Scientist: The target is a PhnB-like domain-containing protein from Herpotrichiellaceae: MSGAPITLQPCLFFETQAEEAVRRYVSIFPNSSIDKINHFTSAGQEMHGQTPGSVMSVSFTLNNTKWLALNSRPKEMAMTEAVSFLIICEGQEEIDHYWDNLTEGASDEDKKRQVCGWLRDRFGVSWQVVPRLVADVMSSGDEKRMSATMAAFMKMGKVIVKDVVDALEAVEGAAKE

The starting binder is: LKEGQTVAEAFEEIFDKVRPLLGPELAERHHLPFMTLFAMHMSSTDDPGAAERFSRALTEAVKTYVAEERAAAR

Predicted starting complex, target first:
């Protein structure tokens, strides 16, 4: 009748910081835990260059979803914004929680790139921390609300919900006249 | 969307209209965030006018932002 469902598991590839990154993420997200840590042995050391006993992989649960983190990423294989994880928040308290924790330890270069809810954390992973309000406005087809939201957004690294709400209220007040 | 135009091509055409207003630094910083918002908008509707609506909204947003930045820099 129905087949077994597939398992879809994000996999993050780090140079050496897989365990540190995962311990940080599971401390930030609810319903999260480290499931298993595997270590390199001398097997294949000529290929991967890792010290026996160092962490090879971390299997973990993040927000009820299974993930994998690996070490031994070649230096030339960069993490880019081509992949990002979108966190849809309901209000400022959730935005503050994820933004402040994910940006902790960010380099000065990364801080300059914190724009419109985007961030790149100190491990090189890209995240978007965005209120549902913004997603809803962009889906509404309301040109004036979309414009007001985008104008407010341009001034922001971390999204400030009150500023978006104020901009929307100003447009709604003008429309009533 | 124009006949045969992809969503990506439409976005670049739209963004090119505001690029002179932003200048190279701001254009580079905001390109990806605006492309994300465009994708959200275009994914939410089949309205054939959706891309032009986003274009008008973005243009007005950029003009507002630039005007406010010039006032603040004074």
């Amino acid at each position: 009748m129905s087949g077994a469902p597939i398992t879809l598991q994000p996999c993050l590839f780090f140079e050496t910081q897989a365990e540190e990154a995962v311990r940080r993420y599971v401390s930030i997200f609810p319903n999260s835990s480290i499931d298993k840590i595997n270590h390199f042995t001398s097997a294949g050391q000529e290929m991967h260059g890792q010290t026996p006993g160092s962490v090879m992989s971390v299997s973990f649960t993040l927000n009820n979803t299974k993930w994998l983190a690996l070490n031994s990423r070649p230096k030339e294989m960069a993490m880019t914004e081509a992949v990002s994880f979108l966190i849809i928040c309901e209000g400022q308290e959730e935005i503050d929680h994820y933004w402040d924790n994910l940006t902790e330890g960010a380099s000065d270069e990364d801080k300059k790139r914190q724009v419109c809810g985007w961030l790149r954390d100190r491990f090189g992973v890209s995240w978007q921390v965005v209120p549902r309000l913004v997603a809803d406005v962009m889906s509404s087809g309301d040109e004036k609300r979309m414009s007001a939201t985008m104008a407010a957004f341009m001034k922001m690294g971390k999204v400030i919900v009150k500023d978006v709400v104020d901009a929307l209220e100003a447009v709604e007040g003008a429309a009533k006249e | 969307l124009k006949e045969g135009q992809t969503v990506a091509e439409a976005f670049e055409e739209i963004f090119d209209k505001v690029r002179p207003l932003l200048g190279p630094e701001l254009a580079e910083r905001h390109h990806l965030p605006f492309m994300t918002l465009f994708a959200m908008h275009m994914s939410s509707t089949d309205d054939p006018g959706a891309a032009e609506r986003f274009s008008r909204a973005l243009t007005e947003a950029v003009k507002t932002y630039v005007a406010e930045e010039r006032a603040a820099a004074r």

All structures here are modeled, so every effect on binding is a prediction rather than a measurement.

Could H30F cost the binder some of its grip?

Colleague: No, the predicted grip stays as before. H30, in the binder's second helix, touches the target's V115 and M154 and hydrogen-bonds to the M154 backbone. Phenylalanine gives up that bond but adds contact with C116, perhaps an even trade. The starting sequence remains the working design.

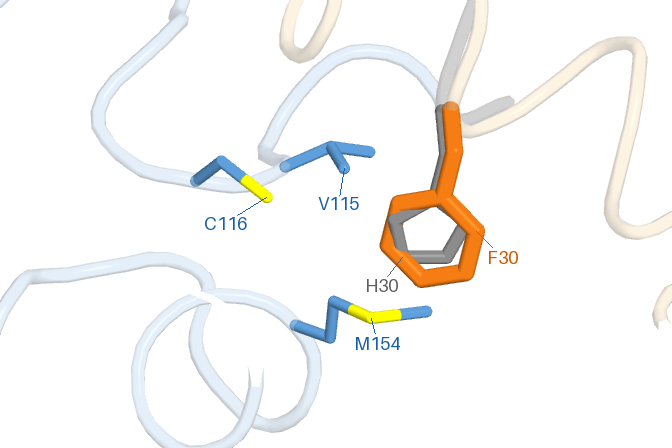
H30F beside target V115, C116 and M154, with the old side chain gray, the new one orange and target residues blue. The close-ups each come from a single predicted structure, whose polar contacts are dashed; only those that persist from model to model count as bonds in the text.

Scientist: Does the A57K variant hold on more tightly?

Colleague: Seemingly not; its predicted grip loosens sharply, and no reliable binding arrangement emerges. A57, in the binder's third helix, sits against the target's M146 and S147, with a backbone hydrogen bond to S147. A long, charged lysine probably cannot fit where the helices come so close.

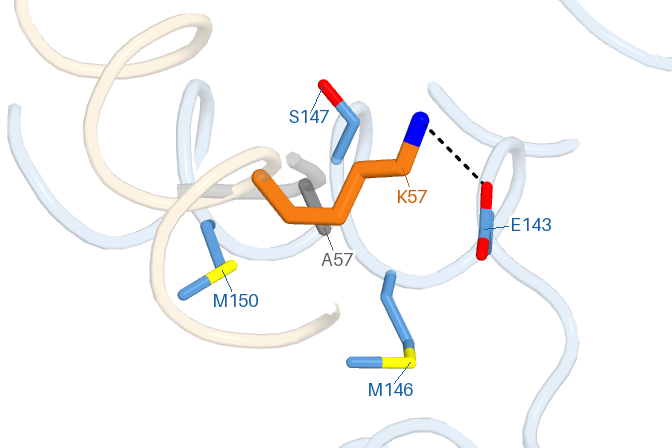
A57K with target E143, M146, S147 and M150.

Scientist: What does L32E+F54Y+R56V do to affinity?

Colleague: It lowers the predicted affinity. Binder position 32 trades packing against the target's E81 and W118 for hydrogen bonds to S84 and W118. Y54 loses phenylalanine's contact with target M146, and V56 cannot keep arginine's salt bridge to target E143. Other contacts shift too, so no single mutation can be blamed.

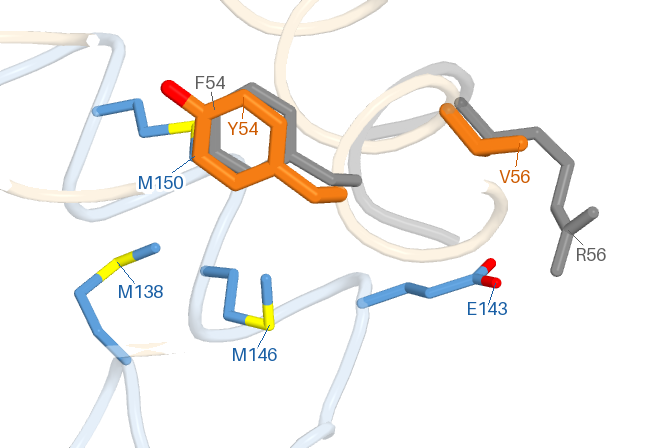
F54Y and R56V with target M138, E143, M146 and M150.

Scientist: How does P33A+M40Q+F54I stack up against the working design?

Colleague: Behind it in predicted binding. The binder's P33 nestles against target V115, C116 and W118, whereas alanine reaches only C116. Position 40 stays peripheral, and I54 loses the contact F54 makes with target M138. Thinner hydrophobic packing is a plausible cause.

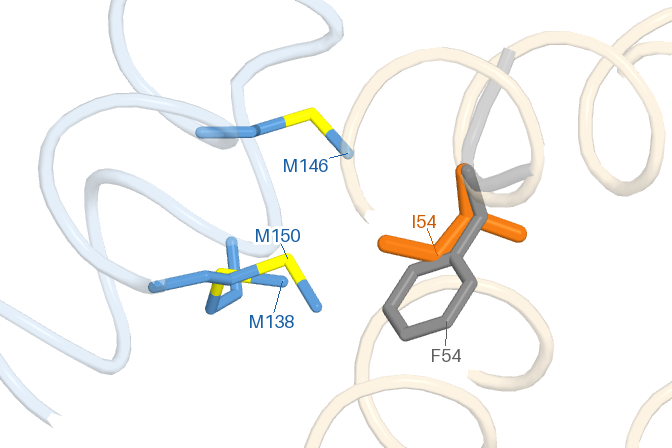
F54I with target M138, M146 and M150.

Scientist: What is your verdict on R29Q: a help, a hindrance, or neither?

Colleague: Neither, the predictions say. Arginine and glutamine both rest against the target's V115, suggesting that this second-helix contact needs no positive charge. The working design keeps R29.

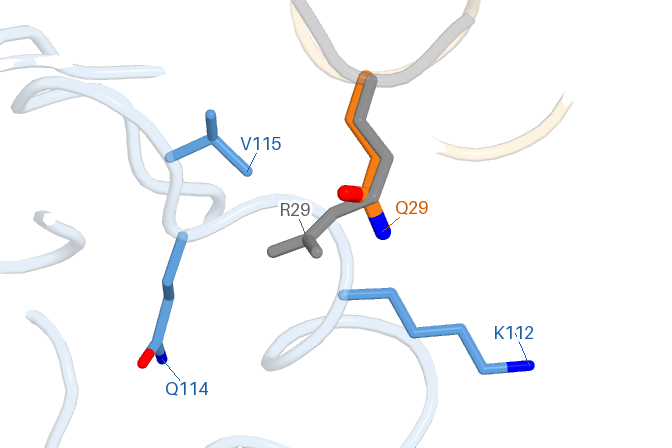
R29Q with target K112, Q114 and V115.

Scientist: Could F34T+R53Y+A57F weaken the binder's grip?

Colleague: Yes, the predicted grip loosens greatly, leaving no dependable model of the complex. In the working design, F34 covers the target's M150 and M154, while R53 touches E143 and hydrogen-bonds to the G141 backbone. Crowding at binder position 57 would echo the lysine round, though the other mutations may contribute.

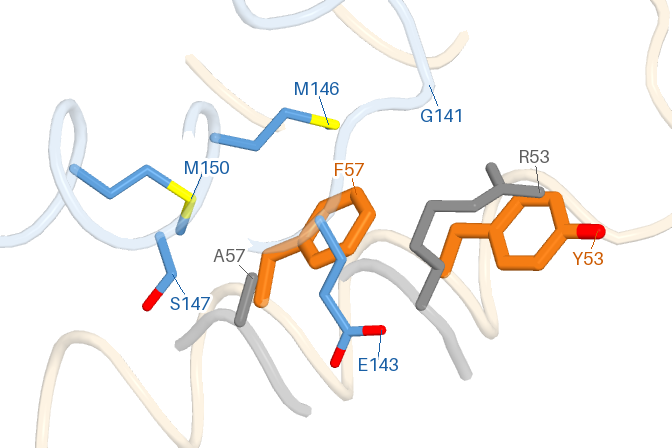
A57F and R53Y with target G141, E143, M146, S147 and M150.

Scientist: Does F34L+R53K+A67R hold the target more tightly?

Colleague: Seemingly yes; predicted binding improves, and this becomes the working design. L34 keeps the target's M154 but loses M150. K53 still touches target E143 but lets go of G141, and binder position 67 makes no lasting contact before or after. These contacts don't explain the gain, and the credit belongs to the combination.

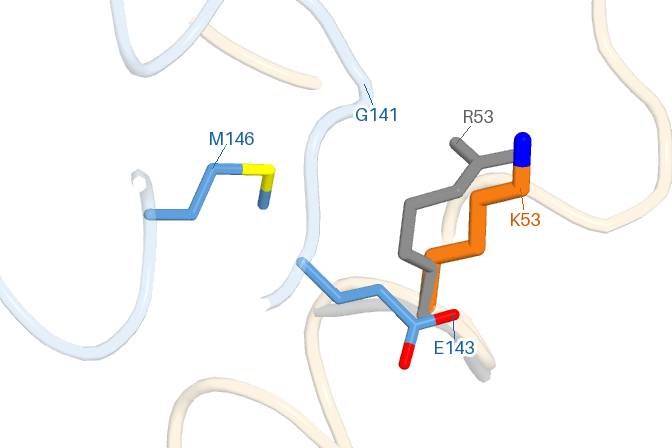
R53K with target G141, E143 and M146.

Scientist: What does T36Y+S44M+R56L do to affinity?

Colleague: The modeled affinity falls. Y36 rests on the target's W118, which threonine only grazes, and M44 touches target S139 as serine does. L56 stays beside target E143 but cannot form the salt bridge. That loss may outweigh the added packing, although this round doesn't isolate it.

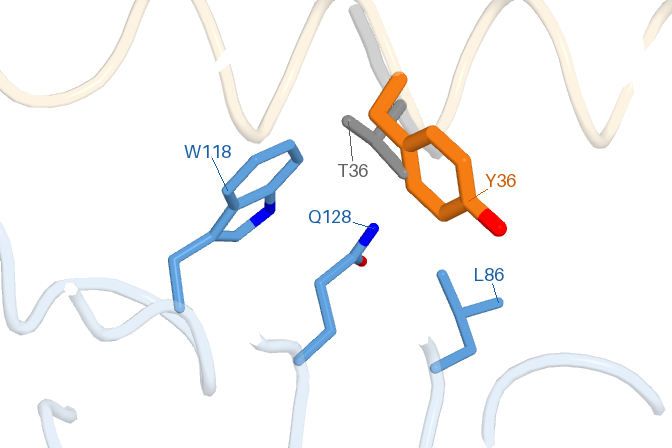
T36Y with target L86, W118 and Q128.

Scientist: How does L22F+R56Q+A61H compare with the working design?

Colleague: Far behind in predicted binding, with no trustworthy placement on the target. L22, in the binder's first helix, only brushes target M154, and Q56 removes the charge that pairs with target E143. The binder's A61 is tucked against target S147, M150 and A151, where a histidine ring may be too bulky.

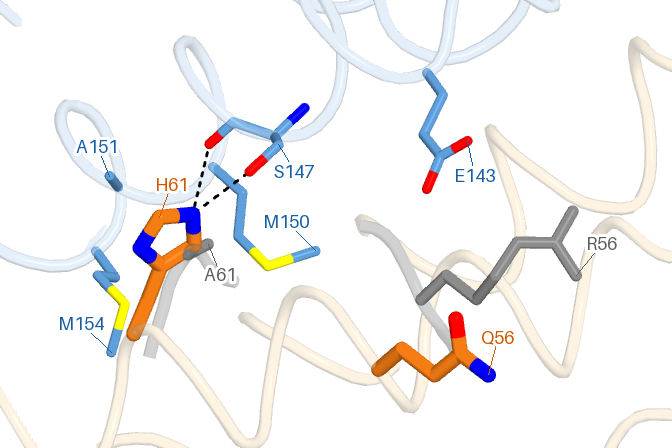
A61H and R56Q with target E143, S147, M150, A151 and M154.

Scientist: Would you call H30F, made on the current working design, a help, a hindrance, or neither?

Colleague: Neither, really, as modeled. The hydrogen bond to the target's M154 backbone goes, while the ring stays against M154 and adds V115 and C116. Packing again seems to compensate for the bond. H30 stays.

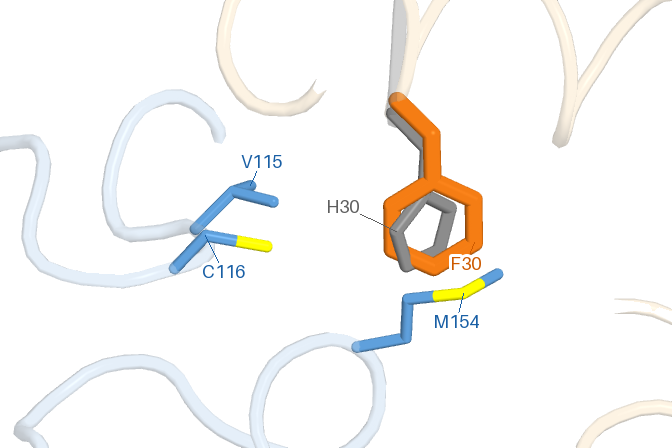
H30F with target V115, C116 and M154.

Scientist: Could S44D cost the binder some grip?

Colleague: Yes, a great deal, by prediction. S44, in the binder's second helix, lies against the target's S139, and aspartate loses that contact. Farther off, the binder's L32 and P33 lose target E81 and V115 respectively, though H30 gains V115. A charge that is costly to shield from water may unsettle the helix's seating.

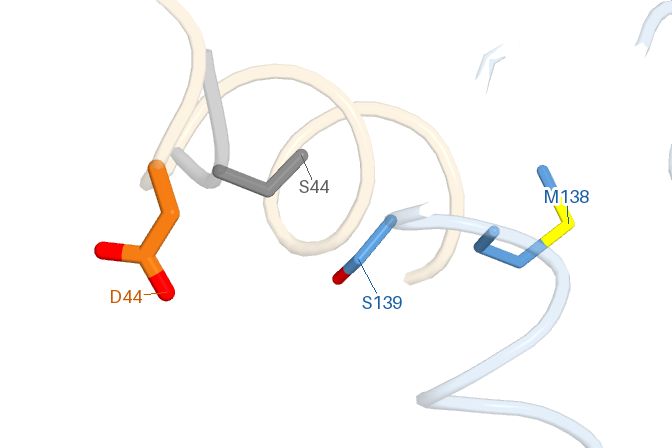
S44D with target M138 and S139.

Scientist: Does the R56Y variant hang on more firmly?

Colleague: Seemingly not; its computed grip is much weaker. Tyrosine lies against the target's E143 but offers no positive charge, so the salt bridge disappears. With position 56 changed alone, this is the clearest sign that the charge pairing matters, and it fits the earlier rounds with valine, leucine and glutamine.

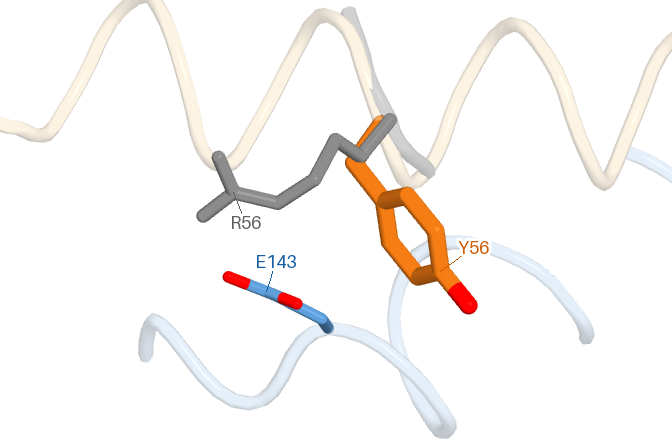
R56Y with target E143.

Scientist: What does A57D+L58H+E60M do to affinity?

Colleague: It lowers the expected affinity drastically, and the binder finds no convincing position. Aspartate brings bulk and negative charge where A57 meets the target's E143, M146 and S147. Histidine makes L58's greasy contact with target M150 more polar, while the binder's E60 only skims target S147. The first two look likelier culprits, but their effects cannot be separated.

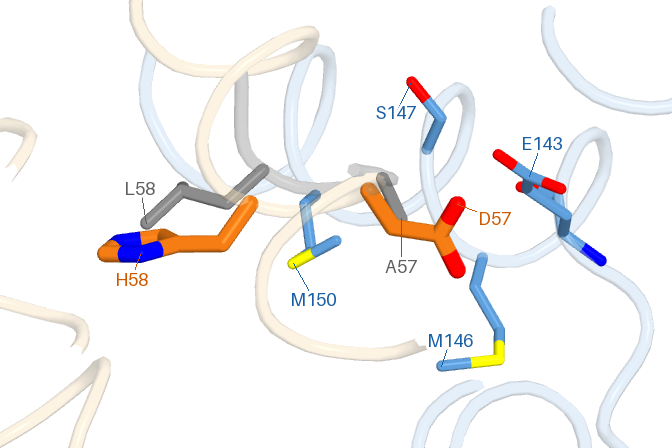
A57D and L58H with target E143, M146, S147 and M150.

Scientist: Where does L58Y+Y65K+E68F stand against the working design?

Colleague: Far behind in modeled binding, without a credible complex. Tyrosine enlarges the binder residue facing target M150. K65 replaces a ring lying on the target's M154 and K155 with a charge that could repel K155, and F68 removes the salt bridge to that same lysine. Any of these could hurt.

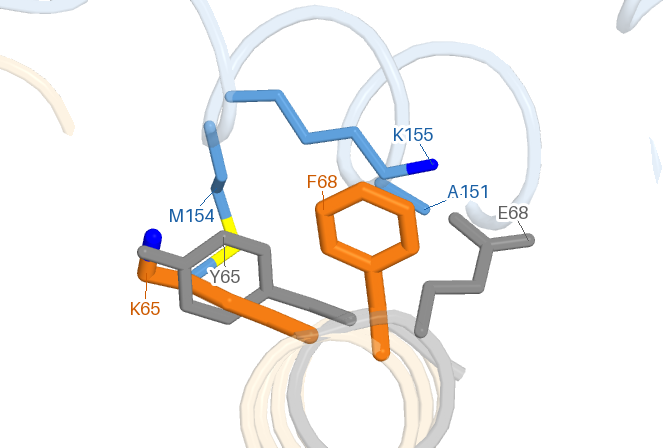
Y65K and E68F with target A151, M154 and K155.

Scientist: And your verdict on A61N: help, hindrance, or neither?

Colleague: A major hindrance to predicted binding; no reliable docked structure results. A61 fits against the target's S147, M150 and A151 and makes a backbone hydrogen bond to S147. Asparagine is larger and more polar, so this spot probably has room for little beyond a methyl group, consistent with the histidine round.

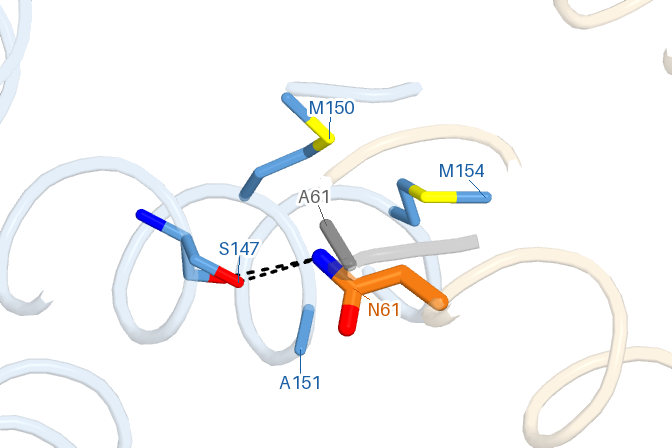
A61N with target S147, M150, A151 and M154.

Scientist: Could M35Q loosen the binder's hold?

Colleague: No, the predicted grip tightens, and the working design takes on Q35. Neither methionine nor glutamine at this second-helix position touches the target consistently, so contacts don't account for the improvement. An indirect effect on the binder's helix is possible, but speculative.

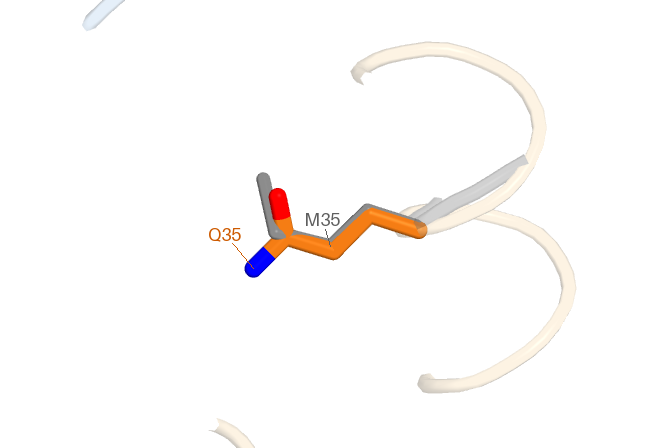
M35Q, with no target residue near enough to be drawn.

Scientist: Which design comes out best overall?

Colleague: The one carrying F34L+M35Q+R53K+A67R, which has a confidently modeled interface and is predicted to bind far better than the start: LKEGQTVAEAFEEIFDKVRPLLGPELAERHHLPLQTLFAMHMSSTDDPGAAEKFSRALTEAVKTYVREERAAAR

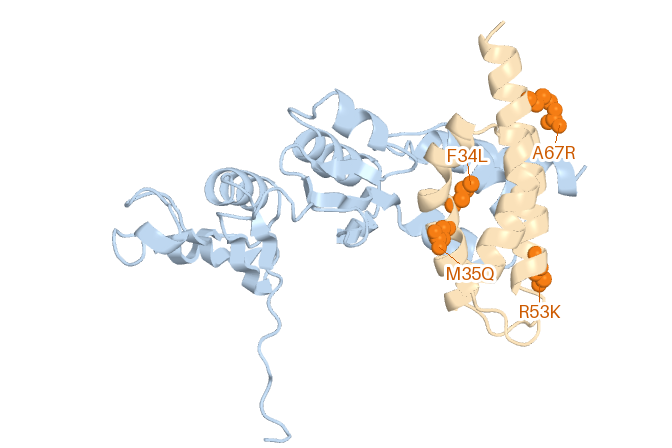
The final complex, with the target pale blue, the binder pale orange and side chains that differ from the start as orange spheres.

Scientist: So what does this target want from a binder?

Colleague: The predictions favor a binder whose second and third helices cover the target's methionines M138, M146, M150 and M154 with hydrophobic side chains, here L34, L37, F54, L58, V62 and Y65. The binder's L32 and P33 extend that packing to target W118, and H41 hydrogen-bonds to the M138 backbone. Some of these roles rest on modeled contacts alone or on combined mutations.

Single mutations give firmer support for alanine at binder positions 57 and 61, arginine at 56 facing target E143, and serine over aspartate at 44. The binder's E68 pairs with target K155, though it is never changed alone. Positions 29 and 30 tolerate the alternatives tried, and glutamine is preferred to methionine at 35, away from the target.

Above all, the predictions favor avoiding bulky or polar replacements for the two alanines, a negative charge at 44, and loss of the positive charge at 56.